Interviewer: The target is the chaperone NapD from Gammaproteobacteria: MSIAGVLVHTRPERIDAVRTQLTQLPGVEIHAVTPEGKLVVTVEEDDERMTGETVMHMYDIDGVLSAAMIYHHFENDAAEQEASL

The starting binder is a nanobody: EVQLLESGGGLVQPGGSLRLSCAASGRTSSLHAVGWFRQAPGKGREFVATILARVPFTYYGDSVKGRFTISRDNSKNTAYLQMNSLRAEDTAVYYCAALVKRDVYVDDQETYDYWGQGTQVTVSS

Predicted starting complex, target first:
Amino acid sequence: MSIAGVLVHTRPERIDAVRTQLTQLPGVEIHAVTPEGKLVVTVEEDDERMTGETVMHMYDIDGVLSAAMIYHHFENDAAEQEASL
Amino acid sequence: EVQLLESGGGLVQPGGSLRLSCAASGRTSSLHAVGWFRQAPGKGREFVATILARVPFTYYGDSVKGRFTISRDNSKNTAYLQMNSLRAEDTAVYYCAALVKRDVYVDDQETYDYWGQGTQVTVSS
């Protein structure tokens, strides 16, 4: 199980359309939105390769200017204690 | 329920610095973000900064970007607002706020579920 935090930047007028398309991708949840078009999302998939593929698909969404991984957490890794609490 | 307690406010000269603290207690595991808002005399409440609890993401209002830094210490359930290069227009009551909802605009005061009582910051020579 792999979870990555991704910062998606979109044009402000495209925020709602991008939010809709992001939630259709496997394992994606939106956590926060800013008025300038920053979307903080997480991608949770079975492994790191699938997580990477999903992140790459974000670049193809119309209105997305950039998508950058800013955090990742592996479930079979001791980093779980860092994410709890 | 979550309770928020601000501290660190006071009187400071222009160009000076202050650090505000927001200690959270209660069911803090439900918190998604902690933010700061401020209200100057005769004005509405203005967004200052927010920090997410579980993802390394911060966001700042335009009027404080570059001068203020928000941070957190999860072991103490406390968020901090470091305010540098203070100006007279920074004079306000500063409120800590906490957000449990996801997929919301983090600069919108209406999305924040819990609020502190406020701490006064006065910038005067």
């Amino acid at each position: 199980m792999s979870i990555a935090g991704v910062l998606v930047h979109t044009r402000p007028e495209r925020i709602d359309a991008v939010r809709t398309q992001l939630t259709q991708l496997p394992g994606v949840e939106i956590h926060a939105v800013t008025p300038e078009g920053k979307l903080v999302v997480t991608v949770e998939e079975d492994d790191e390769r699938m997580t990477g593929e999903t992140v790459m698909h974000m670049y193809d969404i119309d209105g997305v200017l950039s998508a950058a991984m800013i955090y990742h957490h592996f479930e079979n890794d001791a980093a779980e204690q860092e994410a709890s609490l | 329920e979550v309770q928020l307690l601000e501290s660190g406010g006071g009187l400071v000269q222009p160009g000076g610095s202050l650090r505000l603290s927001c200690a959270a207690s209660g069911r803090t595991s439900s918190l998604h973000a902690v933010g700061w808002f401020r209200q100057a005399p005769g004005k509405g409440r203005e967004f200052v900064a927010t920090i997410l609890a579980r993802v390394p993401f911060t966001y700042y209002g335009d009027s404080v970007k570059g001068r203020f830094t928000i941070s957190r210490d999860n072991s103490k359930n406390t968020a901090y607002l470091q305010m540098n290069s203070l100006r007279a227009e920074d004079t306000a009551v500063y409120y800590c706020a906490a957000l449990v909802k996801r997929d919301v605009y983090v600069d919108d005061q209406e999305t924040y579920d819990y609020w502190g009582q406020g701490t006064q910051v006065t910038v005067s020579s």

Where do they meet?

Designer: The nanobody's CDR3 runs along target residues Glu29 to Pro35 and reaches the helix bearing Arg19. CDR2 covers a largely hydrophobic patch including target Leu7, Val40 and Ile70, while CDR1 meets target His31. Numbering is sequential along each chain, without an antibody scheme. All structures and binding outcomes here are computed rather than measured.

Interviewer: The first trial changes binder Arg102 to Lys and Val106 to Ile. The arginine forms a salt bridge with target Glu29 and touches His31; the valine contacts target Ala32 and bonds backbone to backbone with Val33. Does this enhance binding?

Designer: Yes, predicted binding improves, and this becomes the baseline, the design to beat. Both residues keep those interactions, while Lys102 adds packing against target Glu29 and Ile106 reaches Thr34. The fit may be snugger, though neither mutation can be credited alone.

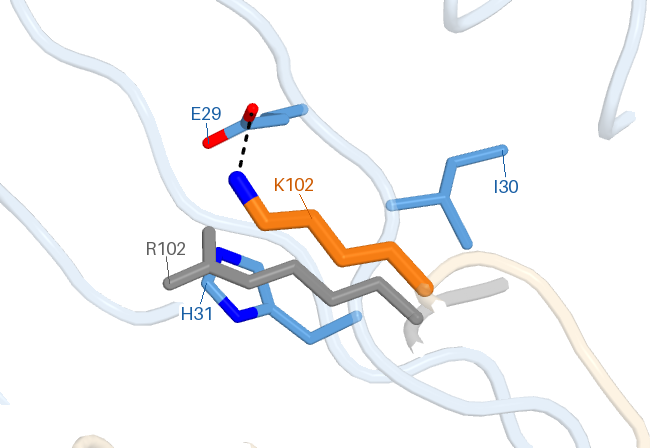
Arg102 to Lys near target Glu29 and His31, with the old side chain gray, the new one orange and target residues blue. Here and below, any dashes link polar atoms that lie close in one sampled model; the description keeps to bonds found in a majority of the models.

Interviewer: Briefly, what about Lys102 to Tyr and Ile106 to Trp, replacing those contacts with target Glu29, His31 and Ala32 to Thr34?

Designer: They impair predicted binding severely, leaving no reliable bound arrangement. Tyrosine cannot form the salt bridge, and tryptophan may be too bulky beside the strand.

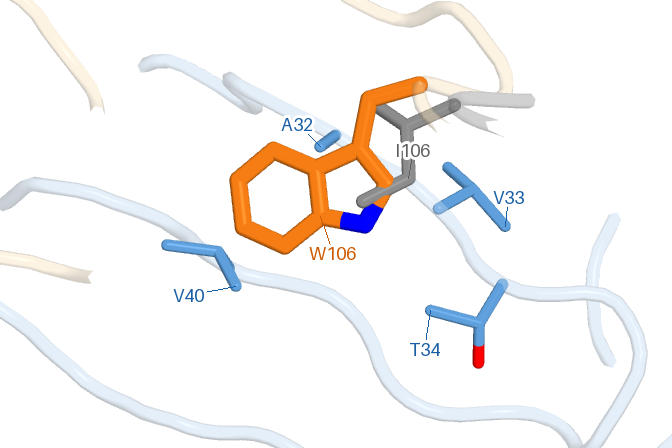
Ile106 to Trp beside target Ala32, Val33, Thr34 and Val40.

Interviewer: Binder Asp107 rests on target Pro35. Compared with the baseline, does Asp107 to Met improve binding?

Designer: No, predicted binding declines. Methionine still touches Pro35, and binder His32 gains a hydrogen bond to the backbone of target His31. However, binder Phe57 loses target Thr34 and binder Tyr59 loses Pro35, so the longer side chain may disturb CDR2.

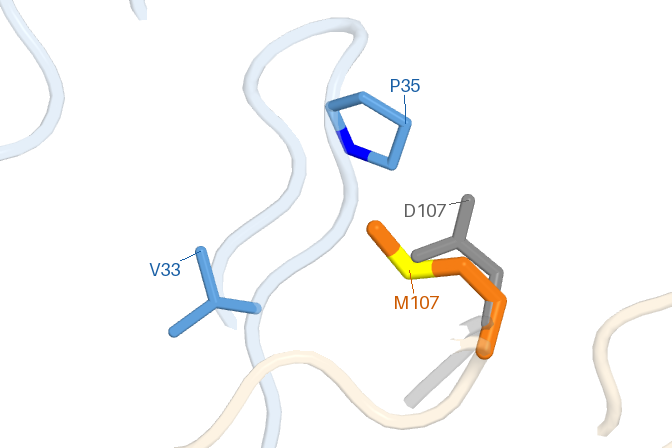
Asp107 to Met beside target Val33 and Pro35.

Interviewer: Binder Leu52 lies against target Ala32 and Val40. Binder Asp103 forms a salt bridge with target Arg19 and backbone bonds with Arg19, Ile30 and His31. True or false: Leu52 to Ser with Asp103 to Asn weakens binding.

Designer: True, it is predicted to weaken. Ser52 makes no lasting contact. Asn103 swaps the salt bridge for a hydrogen bond and loses the backbone bond to target His31, although binder His32 gains a bond to that histidine. Lost hydrophobic packing is one plausible cause.

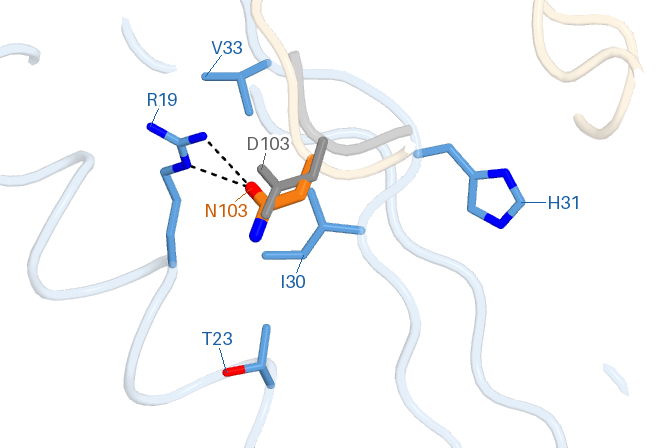
Asp103 to Asn near target Arg19, Ile30 and His31.

Interviewer: Binder Phe57 contacts target Leu7, Thr34 and Val40, which it shares with Leu52. Would you expect Leu52 to Trp with Phe57 to Tyr to destabilise the complex?

Designer: Yes, severely, according to the prediction, and no convincing pose emerges. A large indole and an added hydroxyl may overcrowd this patch.

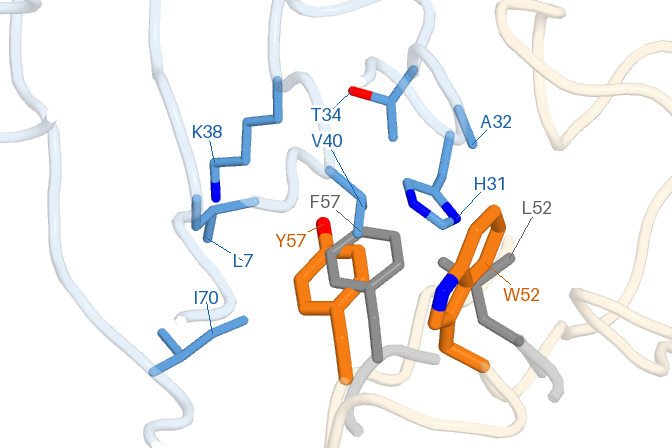
Phe57 to Tyr and Leu52 to Trp around target Leu7, Ala32, Thr34 and Val40.

Interviewer: What's the verdict on Leu52 to Met with Phe57 to His, over that same patch around target Val40?

Designer: Very unfavourable in the prediction, again without a dependable pose. Methionine resembles leucine, so I suspect the smaller, more polar histidine, but this trial cannot separate them.

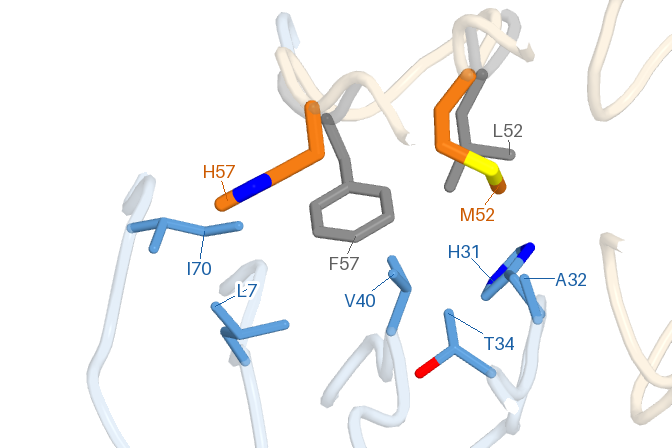
Phe57 to His and Leu52 to Met around target Leu7, Ala32, Thr34 and Val40.

Interviewer: Binder Val55 touches target Val40 and Ile70, and Asp103 pairs with target Arg19. Does Val55 to Leu with Asp103 to Asn enhance binding?

Designer: Yes, modelled binding improves, and both mutations enter the baseline. Leu55 contacts target His31, Thr42 and Tyr71 instead, perhaps benefiting from its longer reach. Asn103 hydrogen-bonds to Arg19 and keeps all its backbone bonds, so that salt bridge appears dispensable. This also makes Ser52 the likelier cause of the earlier decline.

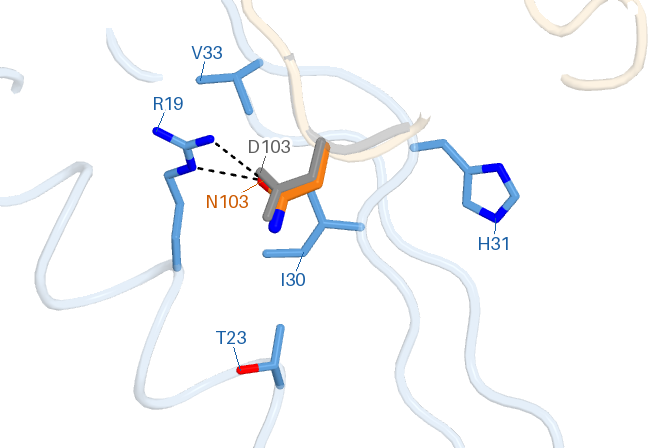
Asp103 to Asn beside target Arg19, Thr23, Ile30, His31 and Val33.

Interviewer: Binder Pro56 rests on target Tyr71, and binder Val104 bonds to target Val33 through its backbone. What do Pro56 to Val and Val104 to Leu do to binding?

Designer: They impair it in the prediction. Val56 has no stable contact, while Leu104 simply keeps the backbone bond, and binder Tyr105 gains a hydrogen bond to target Asp16. Proline may help by both packing and shaping the loop.

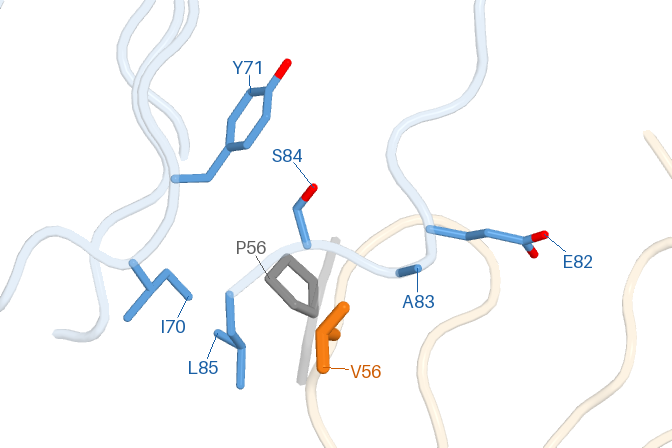
Pro56 to Val near target Ile70 and Tyr71.

Interviewer: Binder Leu55 touches target His31, Thr42 and Tyr71, while Ile106 touches target Ala32 and Thr34. Do Leu55 to Arg and Ile106 to Tyr improve on the baseline?

Designer: No, predicted binding falls sharply, with no trustworthy pose. Both variants with an aromatic at 106 fare badly, suggesting limited room, though the long, charged Arg55 could equally be responsible.

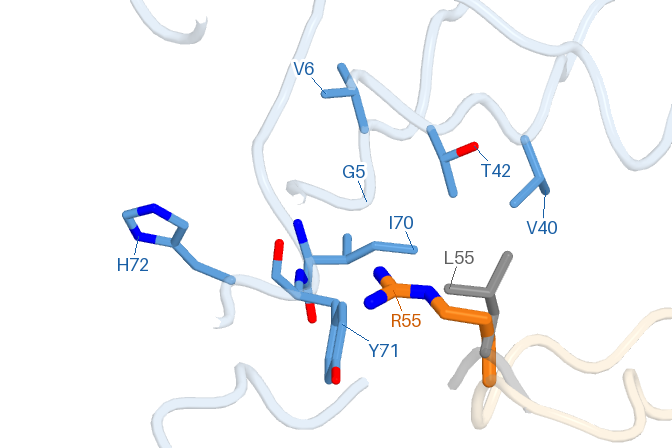
Leu55 to Arg, laid onto the earlier design's pose, near target Val40, Thr42, Ile70 and Tyr71.

Interviewer: In the baseline, binder His32 only grazes target His31. True or false: His32 to Asn weakens binding.

Designer: False, predicted binding strengthens, and Asn32 joins the baseline. It hydrogen-bonds to the backbone of target His31, probably because the compact amide suits that geometry better than a ring. With a single mutation, the credit is clear.

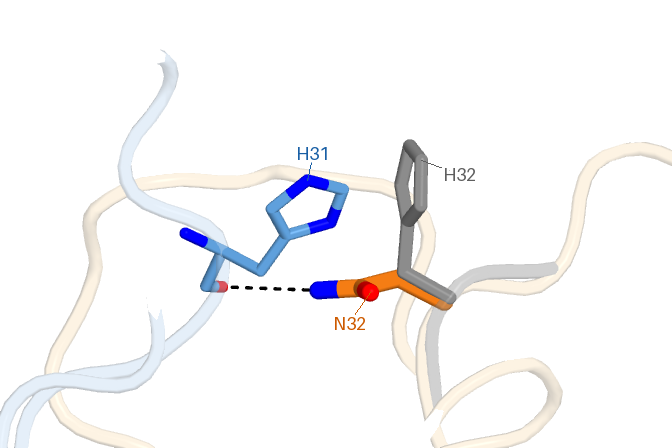
His32 to Asn beside target His31.

Interviewer: Binder Leu52 still contacts target Ala32 and Val40, and Asp107 target Pro35. Would Leu52 to Phe with Asp107 to Glu destabilise the complex?

Designer: Yes, it is predicted to be less stable. Both keep their contacts, but Glu107 brings its negative charge close to target Glu36. Binder Phe57 also loses target Leu7 and Thr34, and binder Pro56 loses target Ile70. Repulsion and crowding by Phe52 could both contribute.

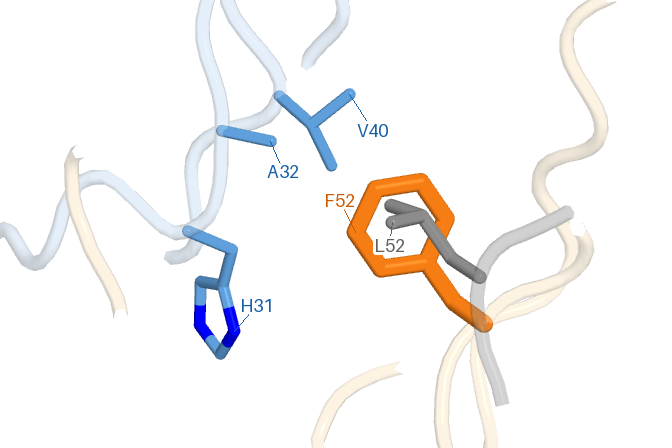
Leu52 to Phe beside target His31, Ala32 and Val40.

Interviewer: What's the verdict on Leu55 to Asp, where leucine meets target His31, Thr42 and Tyr71?

Designer: Neutral. Predicted binding is about the same, so leucine stays. Asp55 hydrogen-bonds to target His31 and Tyr71 and touches Val40, while binder Phe57 gains target Lys38. Polar bonds apparently can stand in for hydrophobic packing here.

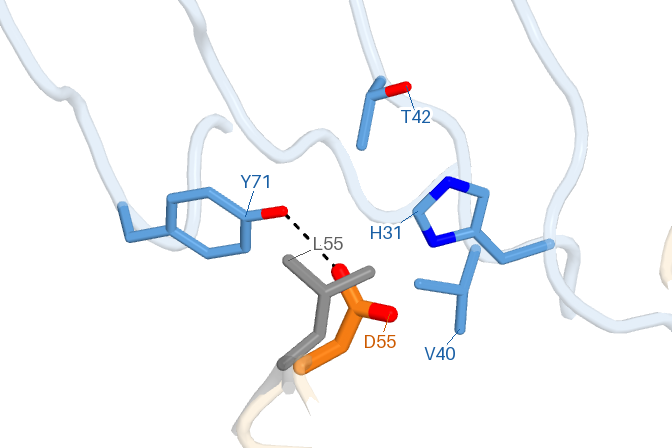
Leu55 to Asp among target His31, Val40, Thr42 and Tyr71.

Interviewer: Binder Leu52 and Phe57 together cover target Leu7, Ala32, Thr34 and Val40. Does Leu52 to Asp with Phe57 to Ser enhance binding?

Designer: No, it greatly reduces predicted binding. Asp52 hydrogen-bonds to target His31, and Ser57 keeps only Val40. Binder Tyr59 shifts from target Pro35 and Glu36 to Ala32 and Val40, and binder Ile106 loses Thr34. Small polar residues seem unable to replace the hydrophobic cover.

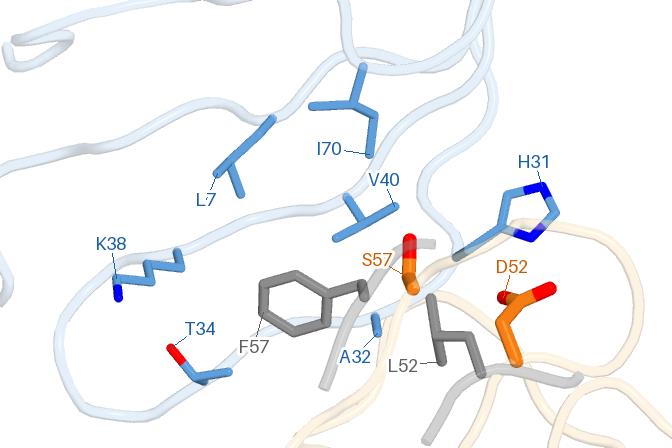
Phe57 to Ser and Leu52 to Asp around target Leu7, His31, Ala32 and Val40.

Interviewer: Briefly, what about Leu52 to Met and Asp107 to Val, one facing target Ala32 and Val40, the other Pro35?

Designer: They have little effect on predicted binding, and the baseline stands. Met52 touches target His31 and Ala32, and Val107 keeps Pro35. Methionine seems tolerable, which points further toward His57 in its earlier pairing, and position 107 may need compactness more than charge.

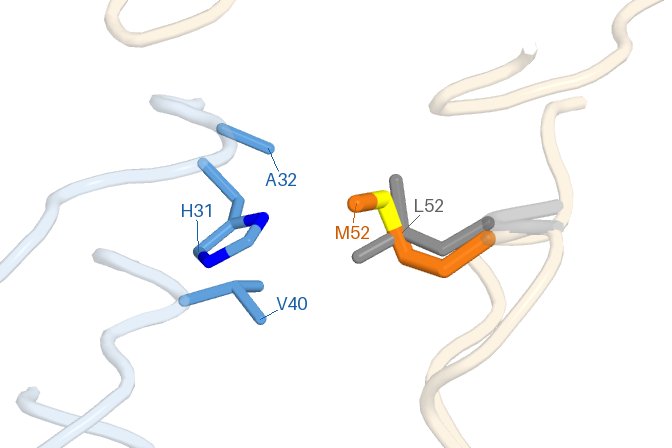
Leu52 to Met beside target His31, Ala32 and Val40.

Interviewer: Do Leu55 to Arg and Phe57 to Pro improve on the baseline, where leucine touches target His31, Thr42 and Tyr71, and phenylalanine Leu7, Thr34 and Val40?

Designer: No, computed binding declines steeply. Arg55 hydrogen-bonds to His31 but touches nothing else, Pro57 keeps only Val40, and binder Pro56 loses target Ile70. CDR2 gives up much of its packing, which probably explains the drop.

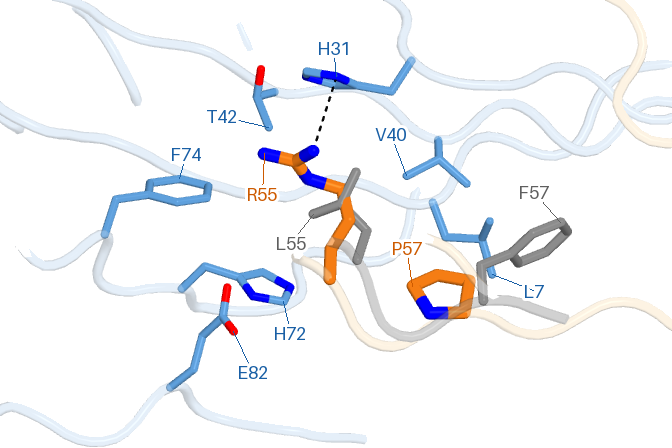
Leu55 to Arg and Phe57 to Pro near target Leu7, His31, Val40 and Thr42.

Interviewer: Binder Asn32 bonds to the backbone of target His31, and Asn103 to target Arg19. True or false: Asn32 to Pro with Asn103 to Asp weakens binding.

Designer: True, predicted binding weakens. Asp103 restores the salt bridge, and binder Leu55 and Phe57 gain target Val40 and Lys38 respectively. But Pro32 cannot donate a hydrogen bond and loses steady contact, which likely outweighs those additions.

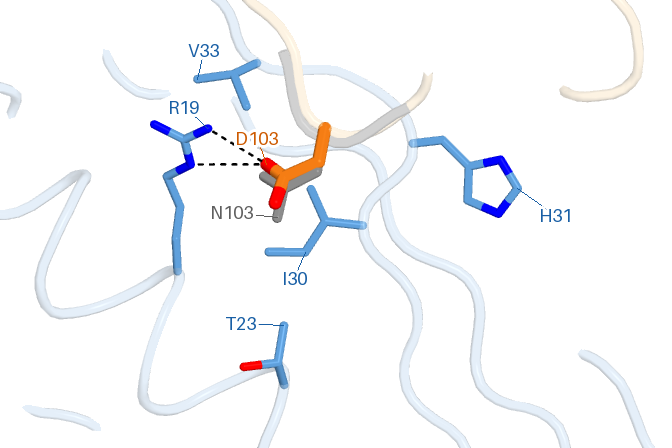
Asn103 to Asp near target Arg19, Ile30 and His31.

Interviewer: Which design is best overall?

Designer: The baseline carrying His32 to Asn, Val55 to Leu, Arg102 to Lys, Asp103 to Asn and Val106 to Ile. Its predicted binding is far better than the start's, with a confidently modelled interface: EVQLLESGGGLVQPGGSLRLSCAASGRTSSLNAVGWFRQAPGKGREFVATILARLPFTYYGDSVKGRFTISRDNSKNTAYLQMNSLRAEDTAVYYCAALVKKNVYIDDQETYDYWGQGTQVTVSS

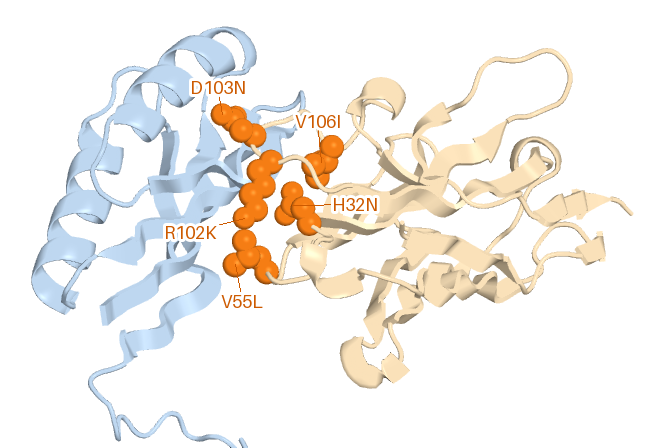
The final complex, with the target pale blue, the binder pale orange and side chains that differ from the start as orange spheres.

Interviewer: What does this target want from a binder?

Designer: The predictions favor a CDR3 that bonds backbone to backbone with target Ile30, His31 and Val33. Around those bonds, they favor binder Lys102 against target Glu29, Asn103 against Arg19, Ile106 against Ala32 and Thr34, and a compact residue at 107. Binder Tyr59 and Tyr105 also pack around target Pro35, though neither is varied.

In CDR2 they favor a medium-sized hydrophobic residue at 52, proline at 56 and phenylalanine at 57, while 55 accepts leucine or aspartate. In CDR1, asparagine at 32 suits the backbone of target His31.

They disfavor replacing Phe57, aromatic or small polar residues at 52, arginine at 55, aromatics at 102 or 106, and long side chains at 107. Most of those warnings come from paired mutations, so the individual blame remains an inference.